Q: A glutamate on one of the target's helices sits in a site with small alanines, a cysteine and several basic residues. The target is a putative LuxR family regulatory protein from Pseudomonas sp. M47T1: MVHSGRGVSSVLSLVRSQDEISIGEFYDKAGDVLWLANLVHNALAIRIDTAVQQQLADSAAEAGLSPREREVLKWTAQGLTSVDVAKVLQLSERTVNFHIARCIEKLGVCNKLSAVVRAVLCGLI

The binder is a nanobody, numbered sequentially along its chain, and it starts as: DVQLQESGGGLVQAGGSLRLSCAASGSILSFLLIGWWRQAPGKEREFVARILDRKNPYLADSVKGRFTISIDSAENTLALQMNRLKPEDTAVYYCFAIRGGRYWGQGTQVTVSS

Folding the sequences together gives this model.
């Protein structure tokens, strides 16, 4: 995922899709437009990422995953061990493993890796 | 687009049974997730049961052992068999599905009298 490329493309796409901006107006206000484009780009990128995360969280809830189970899967998908996930979430390792076992059961799979893979493919994390 | 239509709701006495059905436009096997949510008066919608990836059922703890969820591919419907109903099961039951987008039915009223 190329963050800088995605960010620039997002701003240009949104400007063109939401407003009609004349070529002359763009040239006359290039300095202000660039400053404003940076401000809008940052705000929209934050809102776009938040909306995607909310949609994934909603889908996980609709599939019956608790918020804590989803969080454990998200961190596990990023390569963290159960010990590291426990540190991030301020839980015991035992509690993290309990949530993983629940995810395995709910997703009908055999192990932690399969639970992460299925969750990603089903759009839950 | 996708249309979901529930049927089978009604009034039933405590301890009784009802079978809800949800008919979908297009193949019911095409959904990544299809299931049931319910909303009691004055409460938020709550998860009841769903089938994930056409064959992985999961039911909320509050209904596990009393409700069964299944797909009837021949009838192209999702079914929720509700047994040993309690007044607490009184709610509007919504069919819900995911296939690219998220789709809700109109809901069917289930009322369980004591």
């Amino acid at each position: 995922m190329v963050h800088s490329g995605r960010g620039v493309s997002s701003v240009l796409s949104l400007v063109r899709s939401q407003d009609e901006i004349s070529i002359g107006e763009f040239y006359d206000k290039a300095g202000d437009v660039l400053w404003l484009a940076n401000l809008v780009h940052n705000a929209l990128a934050i809102r776009i990422d938040t909306a995607v995360q909310q949609q994934l969280a909603d889908s996980a809830a609709e599939a019956g995953l608790s918020p804590r189970e989803r969080e454990v899967l998200k961190w596990t998908a990023q390569g963290l061990t159960s010990v590291d996930v426990a540190k991030v979430l301020q839980l015991s390792e035992r509690t993290v493993n309990f949530h993983i076992a629940r995810c395995i059961e709910k997703l009908g799979v055999c192990n932690k890796l399969s639970a992460v893979v299925r969750a990603v493919l089903c759009g839950l994390i | 687009d996708v249309q979901l239509q529930e049927s089978g709701g009604g009034l039933v006495q405590a301890g009784g049974s009802l079978r809800l059905s949800c008919a979908a436009s297009g193949s019911i096997l095409s959904f990544l997730l299809i299931g049931w949510w319910r909303q009691a008066p004055g409460k938020e919608r709550e998860f009841v049961a769903r089938i994930l990836d056409r064959k992985n059922p999961y039911l909320a703890d509050s209904v596990k052992g009393r409700f069964t969820i299944s797909i009837d591919s021949a009838e192209n419907t999702l079914a929720l068999q509700m047994n040993r109903l309690k007044p607490e099961d009184t709610a509007v039951y919504y069919c819900f599905a995911i296939r690219g987008g998220r789709y809700w039915g109109q809901g069917t009223q289930v009322t369980v009298s004591s």

How do they meet?

A: Every structure and outcome here is a computed prediction, untested by experiment. That glutamate, the target's Glu62, touches the binder's Trp37, Phe96 and Arg102. The binder's Arg50 hydrogen-bonds to the target's backbone, while its Leu32 and Leu52 rest against the target's Cys122. The target has an Arg102 too, which the binder's Tyr58 reaches.

Q: Does tyrosine in place of the binder's Phe96, in CDR3, hurt or help binding?

A: It is predicted to hurt. Phe96 lies against the target's Glu62, whereas the variant has no reliable placement on the target. The added hydroxyl may be hard to accommodate there.

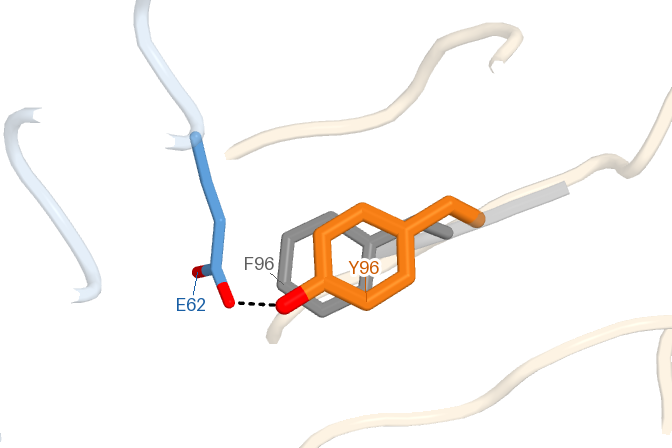
Tyrosine in place of Phe96 near the target's Glu62, with the old side chain gray, the new one orange and the target's residues blue. Here and below, any dashes link polar atoms that lie close in one sampled model; some don't hold up in repeat predictions, and the text doesn't count them.

Q: With arginine in place of Leu52, in CDR2, does the nanobody bind more or less avidly?

A: Less avidly, the prediction suggests. Leucine makes a nonpolar contact with the target's Cys122, and with arginine the binding mode becomes uncertain. A positive charge plausibly sits badly so near the target's Arg118.

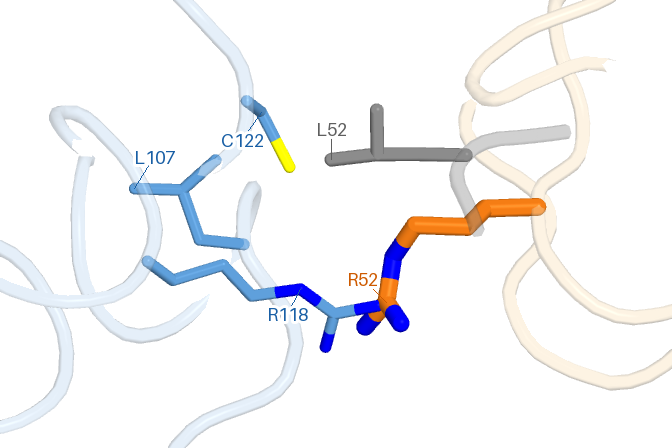
Arginine in place of Leu52, overlaid on the earlier pose, with the target's Leu107, Arg118 and Cys122.

Q: Does binding get worse or better with serine in place of Leu52?

A: Worse, by prediction, again with no dependable pose. Serine is uncharged, so charge cannot be the whole story. It probably offers too little nonpolar surface to cover the target's Cys122.

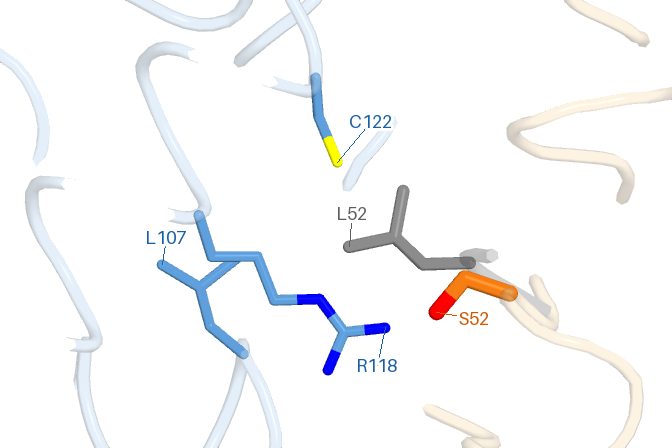
Serine in place of Leu52, overlaid on the earlier pose, with the target's Leu107, Arg118 and Cys122.

Q: How would phenylalanine in place of Leu52 change the interaction?

A: It is expected to weaken it. The ring is hydrophobic, yet leucine's contact with the target's Cys122 gives way to an unsettled complex. Taken together, these mutations suggest that the spot needs leucine's size and shape as well as its greasiness.

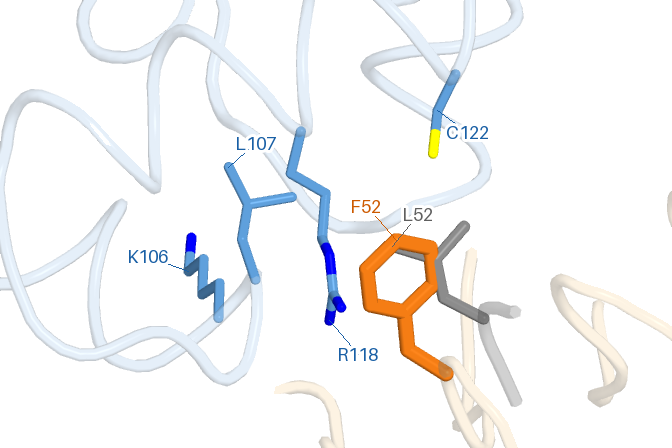
Phenylalanine in place of Leu52, with the target's Lys106, Leu107, Arg118 and Cys122.

Q: Is a variant with isoleucine in place of Leu32, in CDR1, and tyrosine in place of Asn56, in CDR2, a stronger binder than the incumbent, the best design so far?

A: Yes, stronger as modelled, and it becomes the incumbent. Ile32 touches the target's Cys122 just as leucine does. Asn56 only grazes the target, while Tyr56 lies against the target's Arg118 and hydrogen-bonds to it, and the binder's Leu52 now reaches that arginine too. An aromatic ring suits arginine's flat charged group, but the mutations arrive together, so neither can take sole credit.

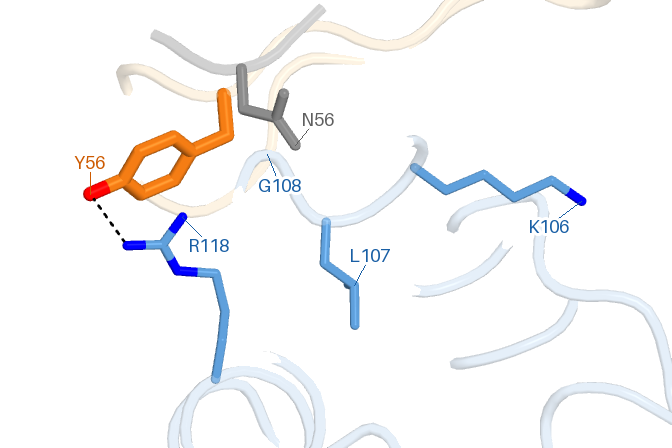
Tyrosine in place of Asn56, with the target's Lys106, Leu107, Gly108 and Arg118.

Q: Do methionine in place of Arg50, in CDR2, and asparagine in place of Ile98, in CDR3, make the binder less effective?

A: Yes, far less effective in the prediction. Arg50 hydrogen-bonds to the backbone of the target's Ala63 and Lys106, and Ile98 leans on the target's Ser59. The variant finds no convincing pose. Methionine's side chain cannot donate those bonds, though either mutation could be responsible.

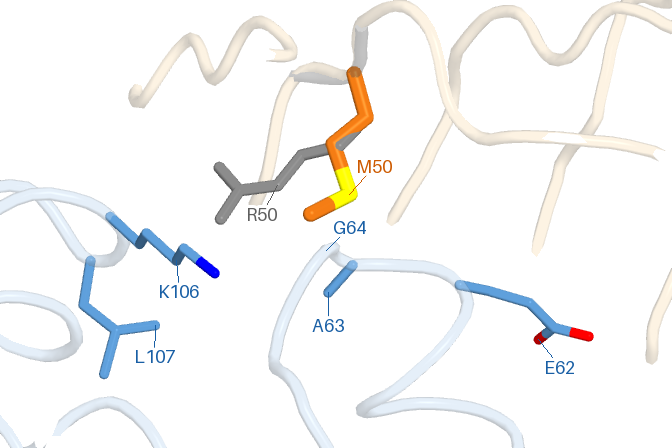
Methionine in place of Arg50, overlaid on the earlier pose, with the target's Glu62, Ala63, Gly64, Lys106 and Leu107.

Q: Does leucine in place of Phe96 hurt or help?

A: Neither: predicted binding is about the same, so the incumbent stays. Leucine keeps the contact with the target's Glu62, so a ring seems unnecessary. The binder's Trp37 gains a contact with the target's Ala61, and Ile98 with Glu62, to no evident benefit.

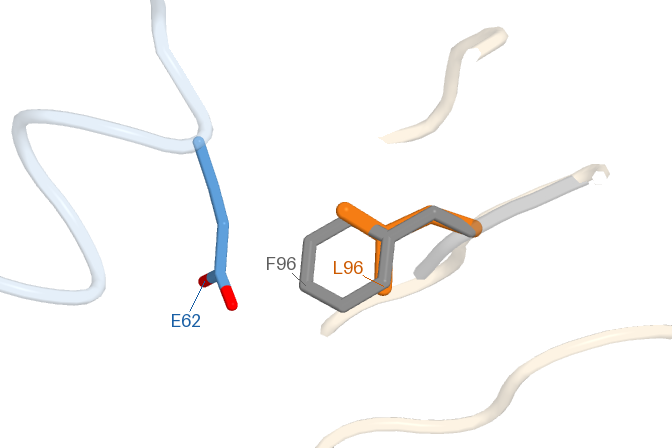
Leucine in place of Phe96, with the target's Glu62.

Q: With lysine in place of Arg50, is binding more or less avid?

A: Far less avid, the modelling suggests, and no trustworthy pose emerges. Lysine keeps the charge, but lacks the forked, planar tip that lets arginine donate hydrogen bonds in several directions. That geometry is probably what bridges the backbone of the target's Ala63 and Lys106.

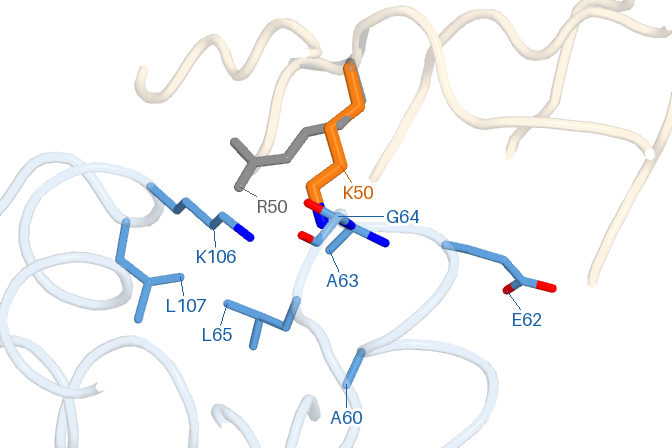
Lysine in place of Arg50, overlaid on the earlier pose, with target residues including Ala63, Gly64 and Lys106.

Q: Does binding get worse or better with arginine in place of Ile98?

A: Far better, by prediction, and this variant takes over as incumbent. Where isoleucine rests on the target's Ser59, arginine forms a salt bridge with the target's Glu62. The binder's Leu33 also meets Glu62, and its Arg102 hydrogen-bonds to the target's Gln55. Ile32 slips off the target's Cys122 and Leu52 off its Arg118, but the new charge pairing apparently outweighs those losses.

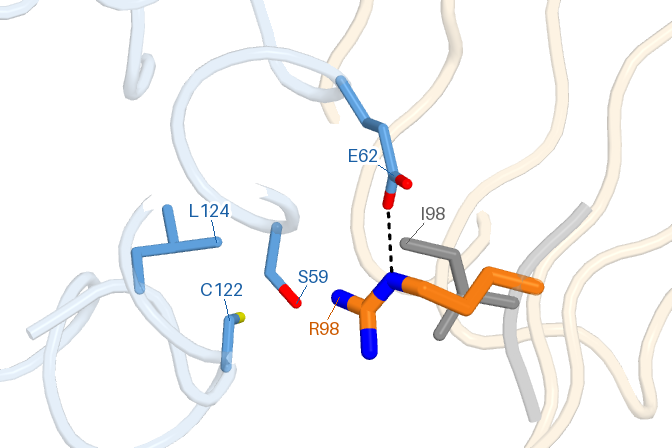
Arginine in place of Ile98, with the target's Ser59, Glu62, Cys122 and Leu124.

Q: How would tyrosine in place of Asp53, in CDR2, change the interaction?

A: It would weaken it greatly, according to the prediction. In the incumbent, Asp53 merely brushes the target's Cys122, and tyrosine makes no lasting contact, so the contacts do not explain a drop this large. Aspartate pairs with the target's Arg118 in the starting design, and its charge may still matter.

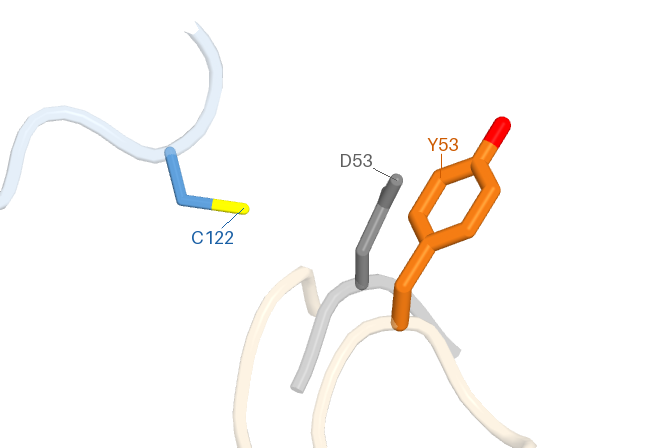
Tyrosine in place of Asp53, with the target's Cys122.

Q: With Arg98 now present, does leucine in place of Phe96 give a stronger binder than the incumbent?

A: Yes, it is computed to be stronger, and it is carried forward. Leucine, like phenylalanine, sits against the target's Glu62. The backbone of the binder's Gly100 gains a hydrogen bond to the target's Gln55, while the binder's Arg102 gives up its bonds to Gln55 and Ser59. The same mutation is neutral alongside Ile98, so perhaps the smaller side chain lets CDR3 settle around Arg98.

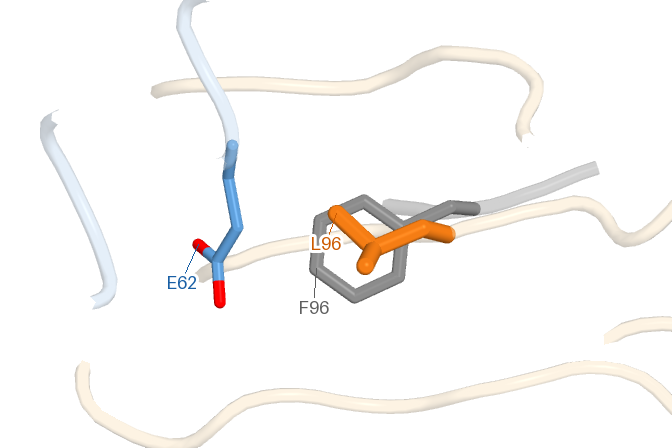
Leucine in place of Phe96, with the target's Glu62.

Q: Do tryptophan in place of Arg50 and glutamine in place of the binder's Arg102, in CDR3, make it less effective?

A: Yes, predicted binding is far poorer, with no credible pose. The variant removes both the arginine that bonds to the target's backbone and one that forms a salt bridge with the target's Glu62. Their shares of the loss cannot be separated.

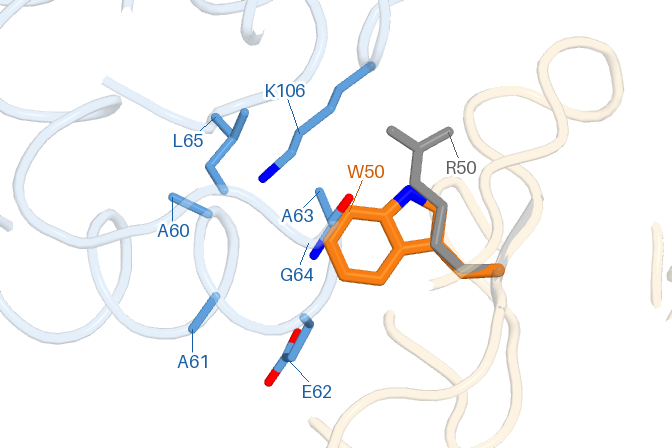
Tryptophan in place of Arg50, overlaid on the earlier pose, with target residues including Glu62, Ala63 and Lys106.

Q: Does aspartate in place of Tyr56 hurt or help?

A: It hurts, as modelled. Aspartate still touches the target's Arg118 and exchanges tyrosine's hydrogen bond for a salt bridge, and the binder's Asp53 pairs with that arginine as well. Yet charged groups pay heavily for shedding water, and tyrosine's broad ring may simply be the better partner.

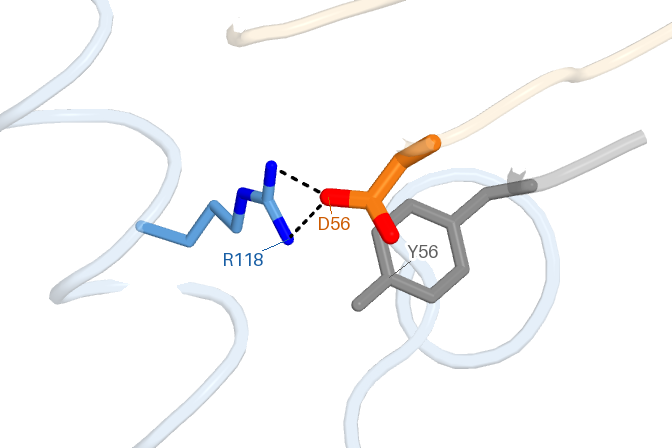
Aspartate in place of Tyr56, with the target's Arg118.

Q: Now that Leu96 is in, does tyrosine in place of Asp53 make binding more or less avid?

A: Far less avid again, going by the prediction. Aspartate's faint contact with the target's Cys122 is replaced by nothing steady, and the binder's Gly100 loses its bond to the target's Gln55. That change in another loop hints at a wider shift, but the cause remains unclear.

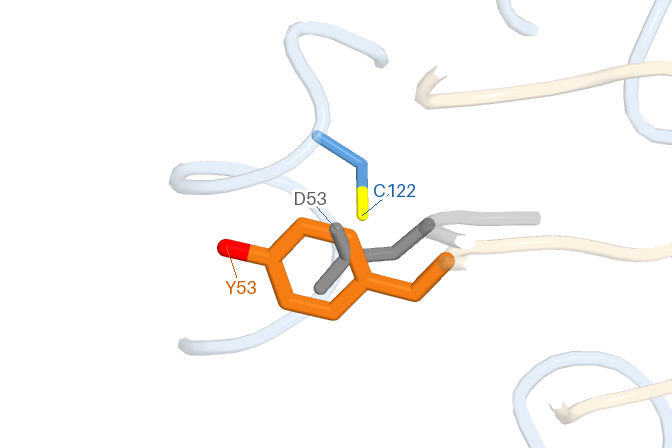
Tyrosine in place of Asp53, with the target's Cys122.

Q: Does binding get worse or better with glutamate in place of both Arg50 and Tyr58, in CDR2?

A: Far worse is the prediction, and the placement is uncertain. Tyr58 hydrogen-bonds to the target's Arg102 and lies along its Lys106. Glutamate might seem to suit those basic residues, but at position 50 it would face backbone oxygens with no hydrogen to donate. The effect at position 58 alone is unknown.

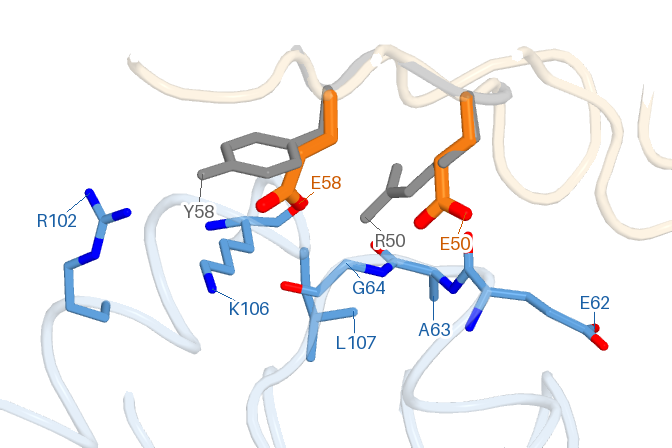
Glutamate in place of Arg50 and Tyr58, overlaid on the earlier pose, with target residues including Ala63, Arg102 and Lys106.

Q: How would lysine in place of Tyr56 change the interaction?

A: It is expected to weaken it sharply. Tyrosine's hold on the target's Arg118 disappears and lysine finds no stable partner, plausibly because like charges repel. The binder's Arg98 gains a bond to the backbone of the target's Cys122, but Phe47 loses the target's Ala63 and Gly100 loses its Gln55.

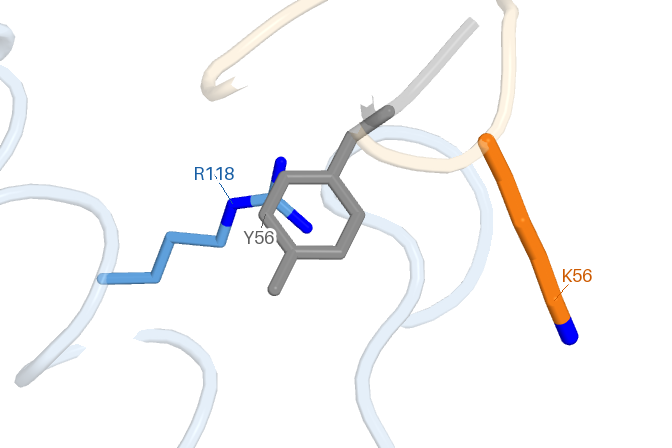
Lysine in place of Tyr56, with the target's Arg118.

Q: Which design comes out best overall?

A: The one carrying Ile32, Tyr56, Leu96 and Arg98, which has a confidently modelled interface and is predicted to bind far better than the start: DVQLQESGGGLVQAGGSLRLSCAASGSILSFILIGWWRQAPGKEREFVARILDRKYPYLADSVKGRFTISIDSAENTLALQMNRLKPEDTAVYYCLARRGGRYWGQGTQVTVSS

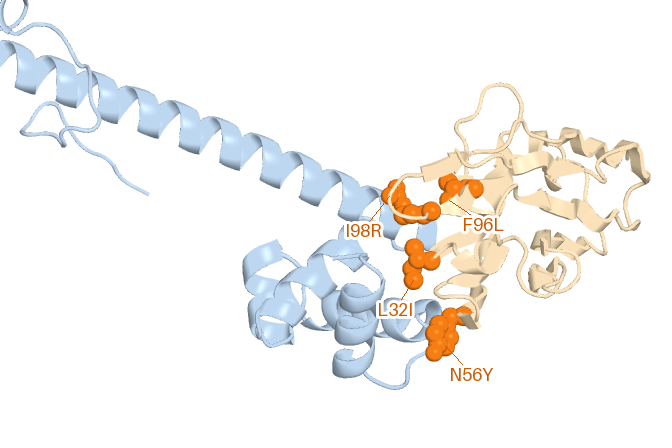
The whole final complex, with the target pale blue, the binder pale orange and the side chains that differ from the start as orange spheres.

Q: What does this target want from a binder?

A: The predictions favor surrounding the target's Glu62 with positive charge from the binder's Arg98 and Arg102, and with nonpolar support from Leu33, Trp37, Phe47 and Leu96. They favor arginine at binder position 50, bonded to the target's backbone, since every variant lacking it fares far worse, even the one with lysine.

They also favor leucine at 52 against the target's Cys122, tyrosine at 56 against its Arg118, and keeping Tyr58 beside its Arg102 and Lys106. The framework's Asp61 and Lys64 add salt bridges to the target's Arg102 and Glu105, though no variant tests them.

They argue against tyrosine at 53 or 96, against arginine, serine or phenylalanine at 52, and against trading Tyr56 for a charged residue, above all a positive one.